Tuning a minibinder for an archaeal Aha1-like domain

Our target is an archaeal protein containing an Activator of Hsp90 ATPase homologue 1/2-like C-terminal domain.

Target sequence: MKTIKQKVDFNCNCNDLYNYLINPRKLSKIIGGKVTNTQKVGGKFSAYDGYIFGEIIELDPGKKIVLKWACQDFPDKQFSTVNIIFKGKTPKTCEIDFTHDDVPDELFEDLSLGWNEFYWDPIKDYLQDLMWK

Starting binder: MARRRRGRRPFRKLDAYALLRELRRRYRRRYSGRGERRRYERILEELEKEAAALVHGPDPEALEAFLDRLERMIAAV

In silico complex, binder last:
Amino acid sequence: MKTIKQKVDFNCNCNDLYNYLINPRKLSKIIGGKVTNTQKVGGKFSAYDGYIFGEIIELDPGKKIVLKWACQDFPDKQFSTVNIIFKGKTPKTCEIDFTHDDVPDELFEDLSLGWNEFYWDPIKDYLQDLMWK
Amino acid sequence: MARRRRGRRPFRKLDAYALLRELRRRYRRRYSGRGERRRYERILEELEKEAAALVHGPDPEALEAFLDRLERMIAAV
């Protein structure tokens, strides 16, 4: 089991970034795949039409998201833990401290790259598009 | 996508979404009219449905054929 750690900066305030990650209608538009999310501790979420799935462990609006997280390439019934801490750098920018614990060893490198490709980069592209309108 | 990895790769189903995102980007750059946008958004919407079906299905040959088709579509824009 390995741990992914990333620090990622976004050109939006932390409340907006939190909402982009938790609101299924907004996130579906941003990533281009269906998202479901009950938005309640103990509830379920999914992304990319069910390829990613799990349970919400902790929510602190604009500050923290903790998820029990898996994807279809995980060993059967195996889960990991995603922890996202939002840190306001300025009133208009937000940094996340991202931690993904209990990652299967064989998936570590692909998951590390995957967070950028399938989440952070789509969000950055979406924010860039907002700037131009 | 220029960065295709060789051999066995997890996330092959997610590659469809990466290619769809690239295809949308190529269409947006190439086509500026409202009618053109409406047309390619319909094309993308149908391709997204196909990608979603492949996430649920156990057919790796269909997935690879779809990825190849998306790559050809991207190259043609």
């Amino acid at each position: 089991m390995k741990t992914i750690k990333q620090k990622v900066d976004f050109n939006c305030n932390c409340n907006d970034l939190y909402n982009y990650l938790i609101n299924p209608r907004k996130l579906s538009k941003i990533i281009g795949g269906k998202v479901t999310n009950t938005q309640k501790v103990g509830g379920k979420f999914s992304a990319y039409d069910g390829y990613i799935f799990g349970e919400i462990i902790e929510l602190d609006p604009g500050k923290k998201i903790v998820l029990k997280w898996a994807c279809q390439d995980f060993p059967d019934k195996q889960f990991s833990t995603v922890n996202i801490i939002f840190k306001g750098k300025t009133p208009k920018t937000c940094e996340i401290d991202f931690t993904h614990d209990d990652v299967p060893d064989e998936l570590f490198e692909d998951l590390s790259l995957g967070w950028n490709e399938f989440y952070w980069d789509p969000i950055k592209d979406y924010l860039q598009d907002l700037m131009w309108k | 996508m220029a960065r295709r990895r060789r051999g066995r790769r997890p996330f092959r189903k997610l590659d469809a979404y990466a290619l769809l995102r690239e295809l949308r980007r190529r269409y947006r750059r190439r086509y500026s009219g409202r009618g053109e946008r409406r047309r390619y958004e319909r094309i993308l919407e149908e391709l997204e449905k196909e990608a979603a079906a492949l996430v649920h299905g156990p057919d790796p040959e269909a997935l690879e054929a779809f990825l190849d088709r998306l790559e050809r579509m991207i190259a043609a824009v």

Every structure and binding change here is predicted by computer rather than measured.

1. We begin with M1L/K13F/Y17G/A52L. In the binder's first helix, Lys13 hydrogen-bonds to target Gln72, while Tyr17 lies against target Gly32, Gly33 and Tyr48 and hydrogen-bonds to Asp49. Binder Ala52, in the second helix, also touches that aspartate; Met1 has no steady partner. It would seem that these mutations leave predicted affinity far lower. No reliable pose emerges, plausibly because a ring and two hydrogen bonds go at once.

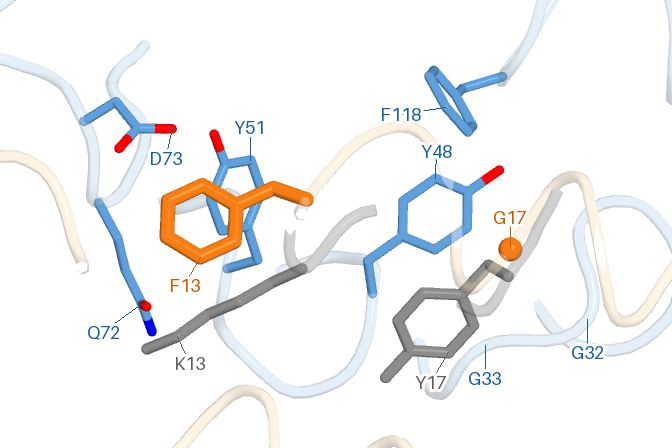
Y17G and K13F overlaid on the parent's pose near target Gly32, Tyr48 and Gln72, with old side chains gray, new ones orange and target residues blue. Each close-up shows one of several predicted models, with close polar atoms joined by dashes; only those that persist from model to model count as bonds in the text.

2. Next is L14Y/Y17F/R21M/H56N. Besides Tyr17, this replaces binder Leu14, nestled against target Tyr48, Tyr51 and Phe118; Arg21, paired with target Asp125; and His56, hydrogen-bonded to the backbone of target Asp49. As far as predicted binding goes, the set is very detrimental. The binder finds no convincing placement; crowding at position 14 and lost polar contacts are both suspects.

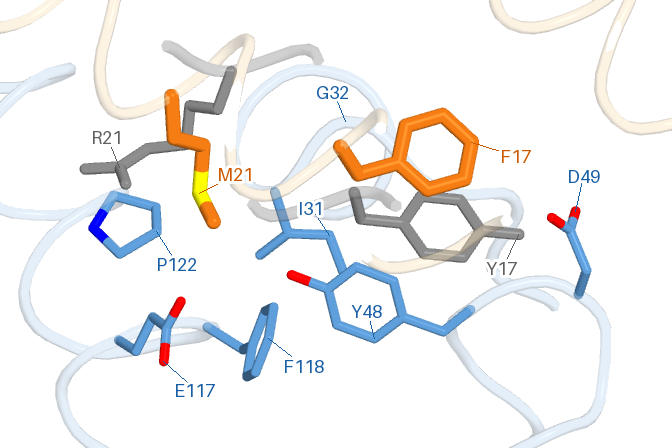
R21M and Y17F near target Tyr48, Asp49 and Pro122.

3. P10S/F11N alters the binder's opening loop, where Pro10 rests on target Asp73, Leu107 and Asp110, and Phe11 on Tyr51, Asp110 and Leu111. Quick pass on this pair: it seems to hurt modelled binding. Asn11 hydrogen-bonds to target Tyr51, but Ser10 finds no lasting partner and binder Arg5 loses its salt bridge to target Asp110. The loop may be less well anchored in this combination.

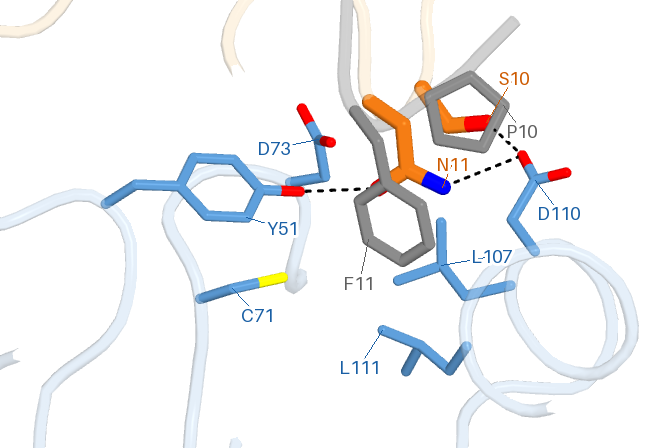
F11N and P10S near target Tyr51, Asp73 and Asp110.

4. F11Y/D15S/A52M/V55S revisits Phe11 and Ala52, and changes binder Asp15, which grazes target Phe118, and Val55, which sits against target Asp49 and Tyr51. Predicted affinity after these mutations: sharply reduced. The binder shifts, Tyr11 now meets target Asp110 and Gly114, and neither serine holds a contact. Losing valine's nonpolar support may loosen the second helix.

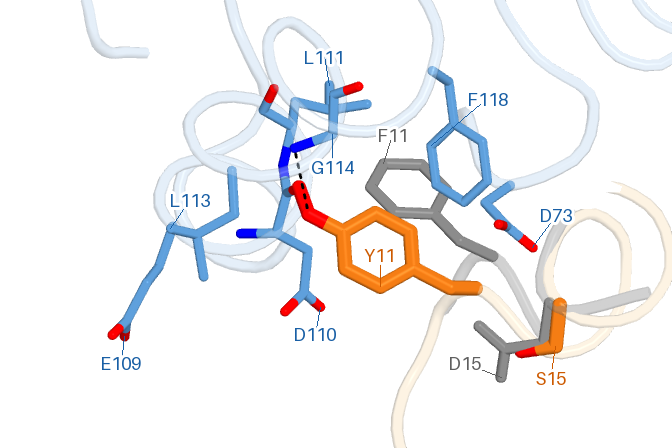
F11Y and D15S near target Asp110, Gly114 and Phe118.

5. R5Y/P10I/F11Y/K13L changes the three binder loop residues that touch target Asp110, plus Lys13, the partner of target Gln72. It would seem that this leaves computed affinity much lower. The pose moves: Ile10 and Tyr11 settle on target Tyr51, Leu13 on Asp49, and binder Ala52 and His56 let go of that aspartate. Removing two positive charges probably suits this acidic surface poorly.

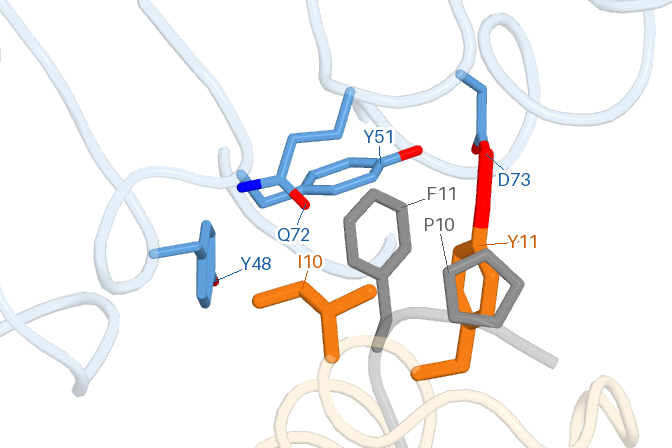
F11Y and P10I near target Tyr51 and Asp73, with the old binder laid onto the new pose.

6. L14I/Y17N/R28I/A52S returns to binder Leu14 and Tyr17, which share target Tyr48, and Ala52, beside target Asp49. It also replaces Arg28, salt-bridged to target Asp129. For predicted binding, the combination is strongly detrimental. No dependable pose results. Asparagine is unlikely to cover a tyrosine's footprint, and isoleucine cannot form a salt bridge.

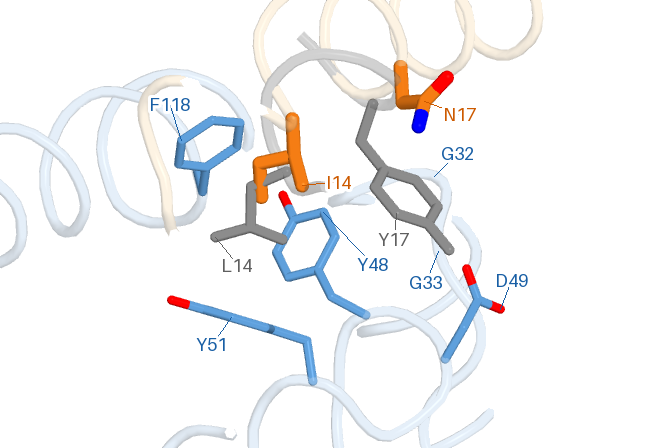
Y17N and L14I near target Gly32, Tyr48 and Phe118.

7. R9F/Y17A replaces binder Arg9, a loop residue paired with target Glu117, and Tyr17, which covers the target's two glycines. Quick pass on these two: they seem to hurt modelled binding badly. The placement is uncertain. Glycines leave backbone exposed for a flat ring to lie on, and alanine probably cannot reach it.

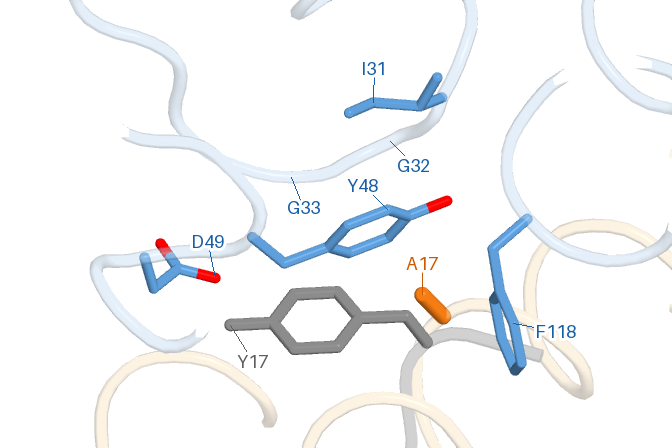
Y17A near target Gly32, Gly33 and Tyr48.

8. F11G/Y27Q removes the binder ring lying on target Tyr51 and Leu111, and changes Tyr27, which has no regular contact. Computed affinity afterwards: reduced. Neither new residue engages the target, although binder His56 gains packing against target Asp49. Glycine presumably leaves the loop floppier, with no side chain to hold it.

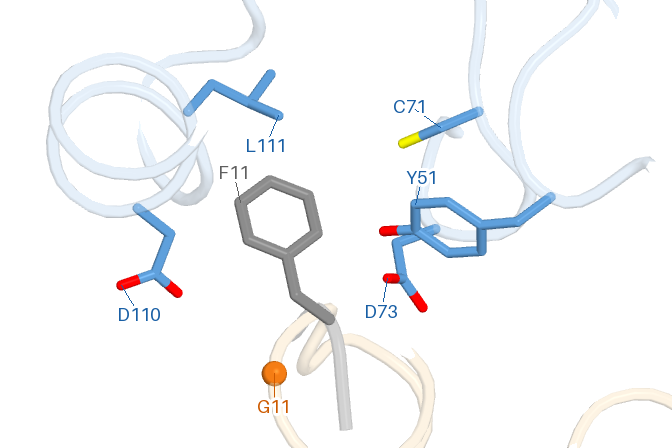
F11G near target Tyr51, Asp110 and Leu111.

9. M1F/L14F/R21K/E48D takes in the binder's free Met1, Leu14 among the target's aromatics, Arg21 on target Pro122 and Asp125, and Glu48, which brushes target Gly32. It would seem that predicted affinity ends up far lower. There is no trustworthy pose. Two swaps conserve charge, so suspicion falls on phenylalanine fitting leucine's space poorly, though nothing isolates it.

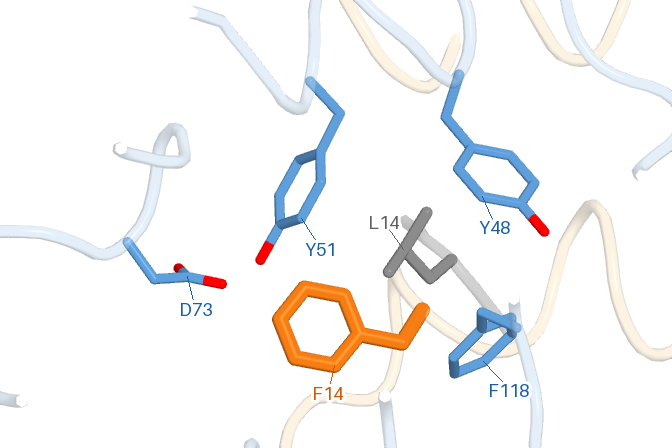
L14F overlaid on the parent's pose near target Tyr48, Tyr51 and Phe118.

10. F11Q/L14P changes both binder residues that flank target Tyr51 with a large hydrophobic side chain. As far as modelled binding goes, this is highly detrimental. The complex has no settled geometry. Proline lacks a backbone NH and may disturb the first helix, besides giving up leucine's packing.

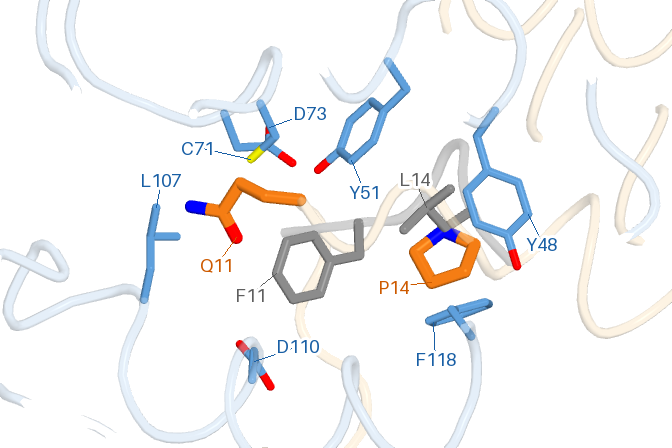
F11Q and L14P overlaid on the parent's pose near target Tyr51 and Phe118.

11. F11V/L14A tests the same two neighbors of target Tyr51 with smaller nonpolar residues. Quick pass: a severe loss of predicted binding. Again, no credible pose appears. Larger, smaller and differently branched replacements for Leu14 have all ended this way, suggesting a shape-specific fit, although each came with other mutations.

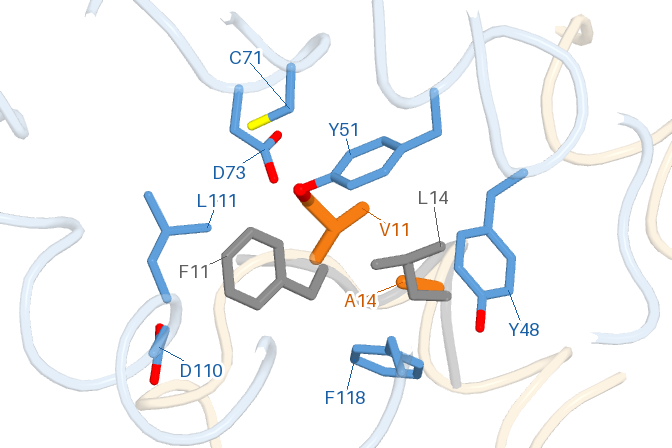
F11V and L14A near target Tyr48, Tyr51 and Leu111.

12. F11N/E48R pairs Phe11, whose backbone hydrogen-bonds to target Asp73, with second-helix Glu48, which just reaches target Gly32. Predicted affinity after this pair: improved, and it becomes the parent sequence. Asn11 touches target Tyr51 and hydrogen-bonds to Asp73, while Arg48 forms a salt bridge with target Asp49. Since F11N also appeared in the unfavorable trial 3, the charge reversal is a tempting explanation, but neither mutation is tested alone.

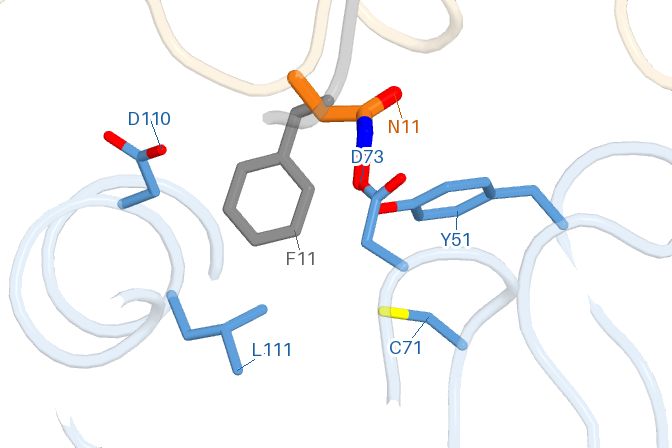
F11N near target Tyr51, Asp73 and Asp110.

13. On this new parent, R9Q/A52L changes Arg9, now only skimming target Asp110, and Ala52, against target Asp49. It would seem that the pair leaves modelled affinity much lower. The binder shifts and Leu52 scarcely reaches the aspartate. Binder Lys13, Val55 and His56 lose contacts with target Gln72, Tyr51 and Asp49, respectively. Position 52 may need alanine's particular fit for the helix to sit close.

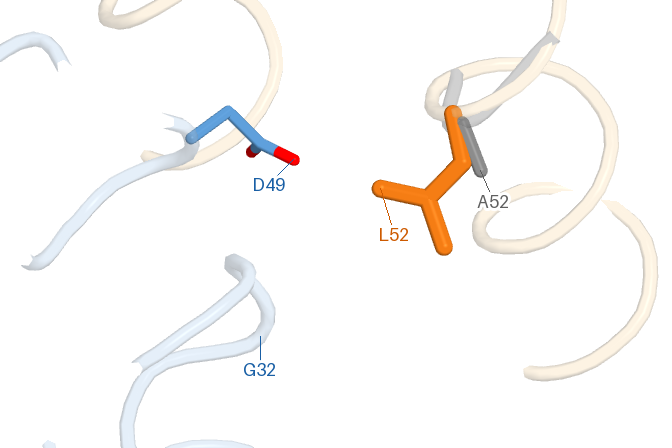
A52L near target Gly32 and Asp49, with the old binder laid onto the new pose.

14. R9K/P10S/D15F/R25K alters four marginal contacts: binder Arg9 and Pro10 with target Asp110, Asp15 with target Phe118, and Arg25 with target Asp125. As far as predicted binding goes, the set is beneficial, and we carry it forward. Ser10 hydrogen-bonds to target Glu117; the other three remain peripheral. Binder Arg21 trades target Asp125 for Ile31 and Tyr48, and Ala18 slips off target Phe118. The new hydrogen bonds may help, as may shedding an acid. Notice that both mutations from trial 3 are now present, so context seems to matter.

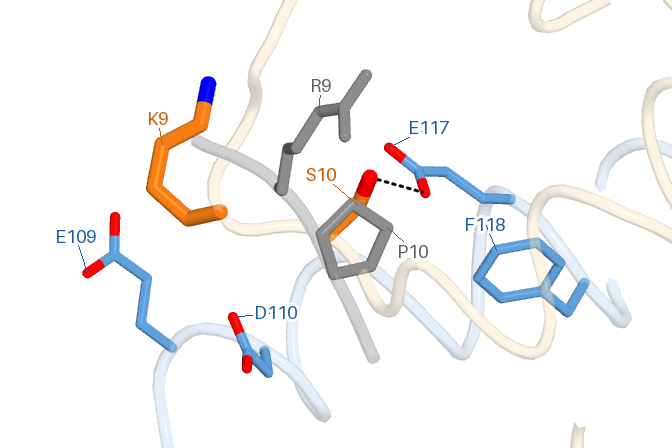
P10S and R9K near target Glu109, Asp110 and Glu117.

15. L19H/K49E/L54H/E71D spans all three binder helices, and none of the four original residues steadily touches the target. Quick pass on this set: it seems to help computed binding, giving us a new parent sequence. The replacements make no steady contact either. However, binder Arg8 gains packing, a salt bridge and a backbone hydrogen bond at target Asp110, while Ser10 releases target Glu117 and Arg21 loses its bond to target Ile31. Any effect is presumably indirect; the contacts do not reveal how it arises.

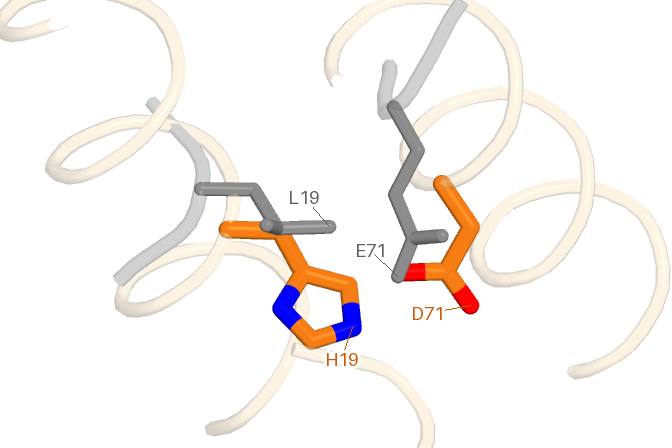
L19H and E71D, with no target residue close enough to draw.

16. R4Q/R34E replaces binder Arg4, a loop residue in glancing contact with target Glu117, and Arg34, which has no partner. Predicted affinity after these mutations: essentially unchanged, so the parent sequence stays. Neither new residue engages the target. Positive charge apparently matters little where it forms no lasting pair.

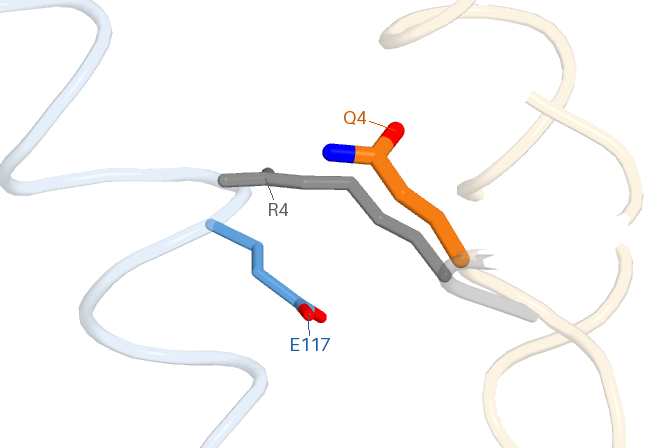
R4Q near target Glu117.

17. K9A/F15W/Y17F/A18V changes binder Lys9, whose backbone bonds to target Asp110; Phe15 and Ala18, both now on target Phe118; and Tyr17, bonded to target Asp49. It would seem that this leaves predicted affinity lower. Trp15 and Val18 extend to target Glu117, and Phe17 keeps the ring's packing without the hydrogen bond. Ala9 disengages, and binder Arg8 loses contacts with target Asp110, Leu113 and Glu117. Extra bulk apparently cannot repay those losses.

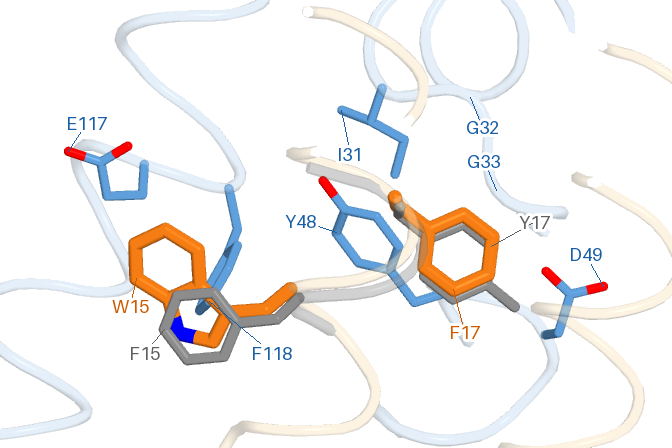
Y17F and F15W near target Asp49, Glu117 and Phe118.

18. A52S/V55W changes two second-helix residues resting on target Asp49; Val55 also touches target Tyr51 and Gln72. For modelled binding, the pair is very detrimental. Both newcomers hydrogen-bond to the aspartate, yet the pose shifts and binder Arg8 loses its hold on target Asp110 and Leu113. New hydrogen bonds seem to count for little when the binder is displaced.

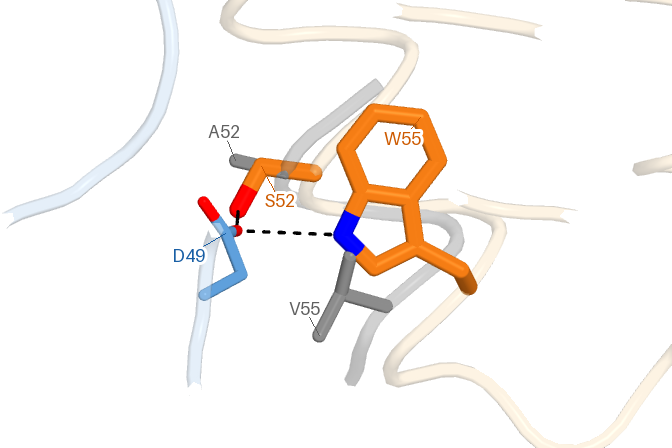
V55W and A52S near target Asp49, with the old binder laid onto the new pose.

19. N11Y/R21Y replaces binder Asn11, hydrogen-bonded to target Tyr51, and Arg21, again paired with target Asp125. Quick pass on the two tyrosines: they seem to hurt predicted binding greatly. Tyr11 packs broadly, including on target Leu111 and Gly114, and Tyr21 exchanges the salt bridge for a hydrogen bond. Meanwhile, binder Arg8, Lys9 and Ser10 all lose hydrogen bonds to target Asp110. The ring at position 11 may push the loop out of place.

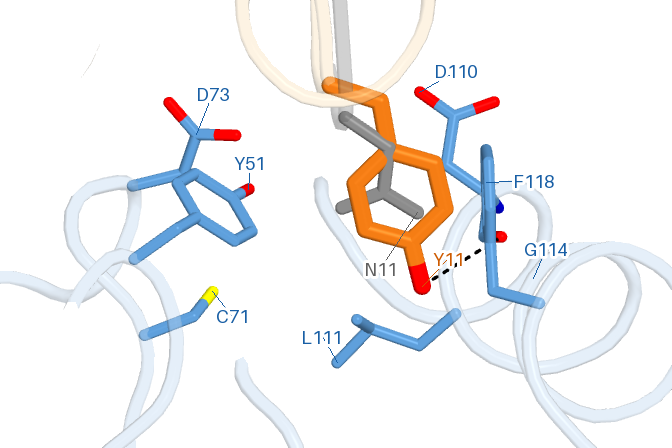
N11Y near target Tyr51, Asp110 and Leu111.

The best design overall is the one from trial 15, combining the mutations of trials 12, 14 and 15. Its interface is modelled with confidence, and it is predicted to bind far better than the starting binder.

Final sequence: MARRRRGRKSNRKLFAYAHLRELRKRYRRRYSGRGERRRYERILEELREEAAAHVHGPDPEALEAFLDRLDRMIAAV

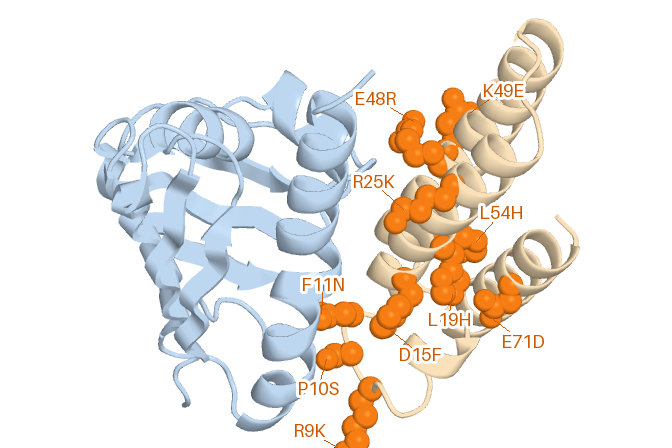
The final complex, with the target pale blue, the binder pale orange and side chains that differ from the start as orange spheres.

So what does this target want? Mutations always came in groups, so the lessons for single positions are inferences. The predictions favor a closely fitted core: binder Leu14 among target Tyr48, Tyr51 and Phe118, and Tyr17 lying over target Gly32 and Gly33 with its hydroxyl available to Asp49. Binder Phe15 and Ala18 add packing on target Phe118, while compact, nonpolar Ala52 and Val55 seat the second helix on target Asp49.

Around that core, they favor positive side chains that meet specific target acids: binder Arg8 with Asp110 and Glu117, Arg21 and Lys25 with Asp125, Arg28 with Asp129, and Arg48 with Asp49. Binder Lys13 supplies a hydrogen bond to target Gln72. In the loop, small polar Ser10 and Asn11 accompany a network of hydrogen bonds to target Asp110, Asp73 and Tyr51.

The predictions argue against replacing binder Leu14, Tyr17, Ala52 or Val55, removing the charge at 21, or putting tyrosine at 11. Above all, they disfavor gaining local contacts at the cost of shifting the binder or loosening its loop from target Asp110.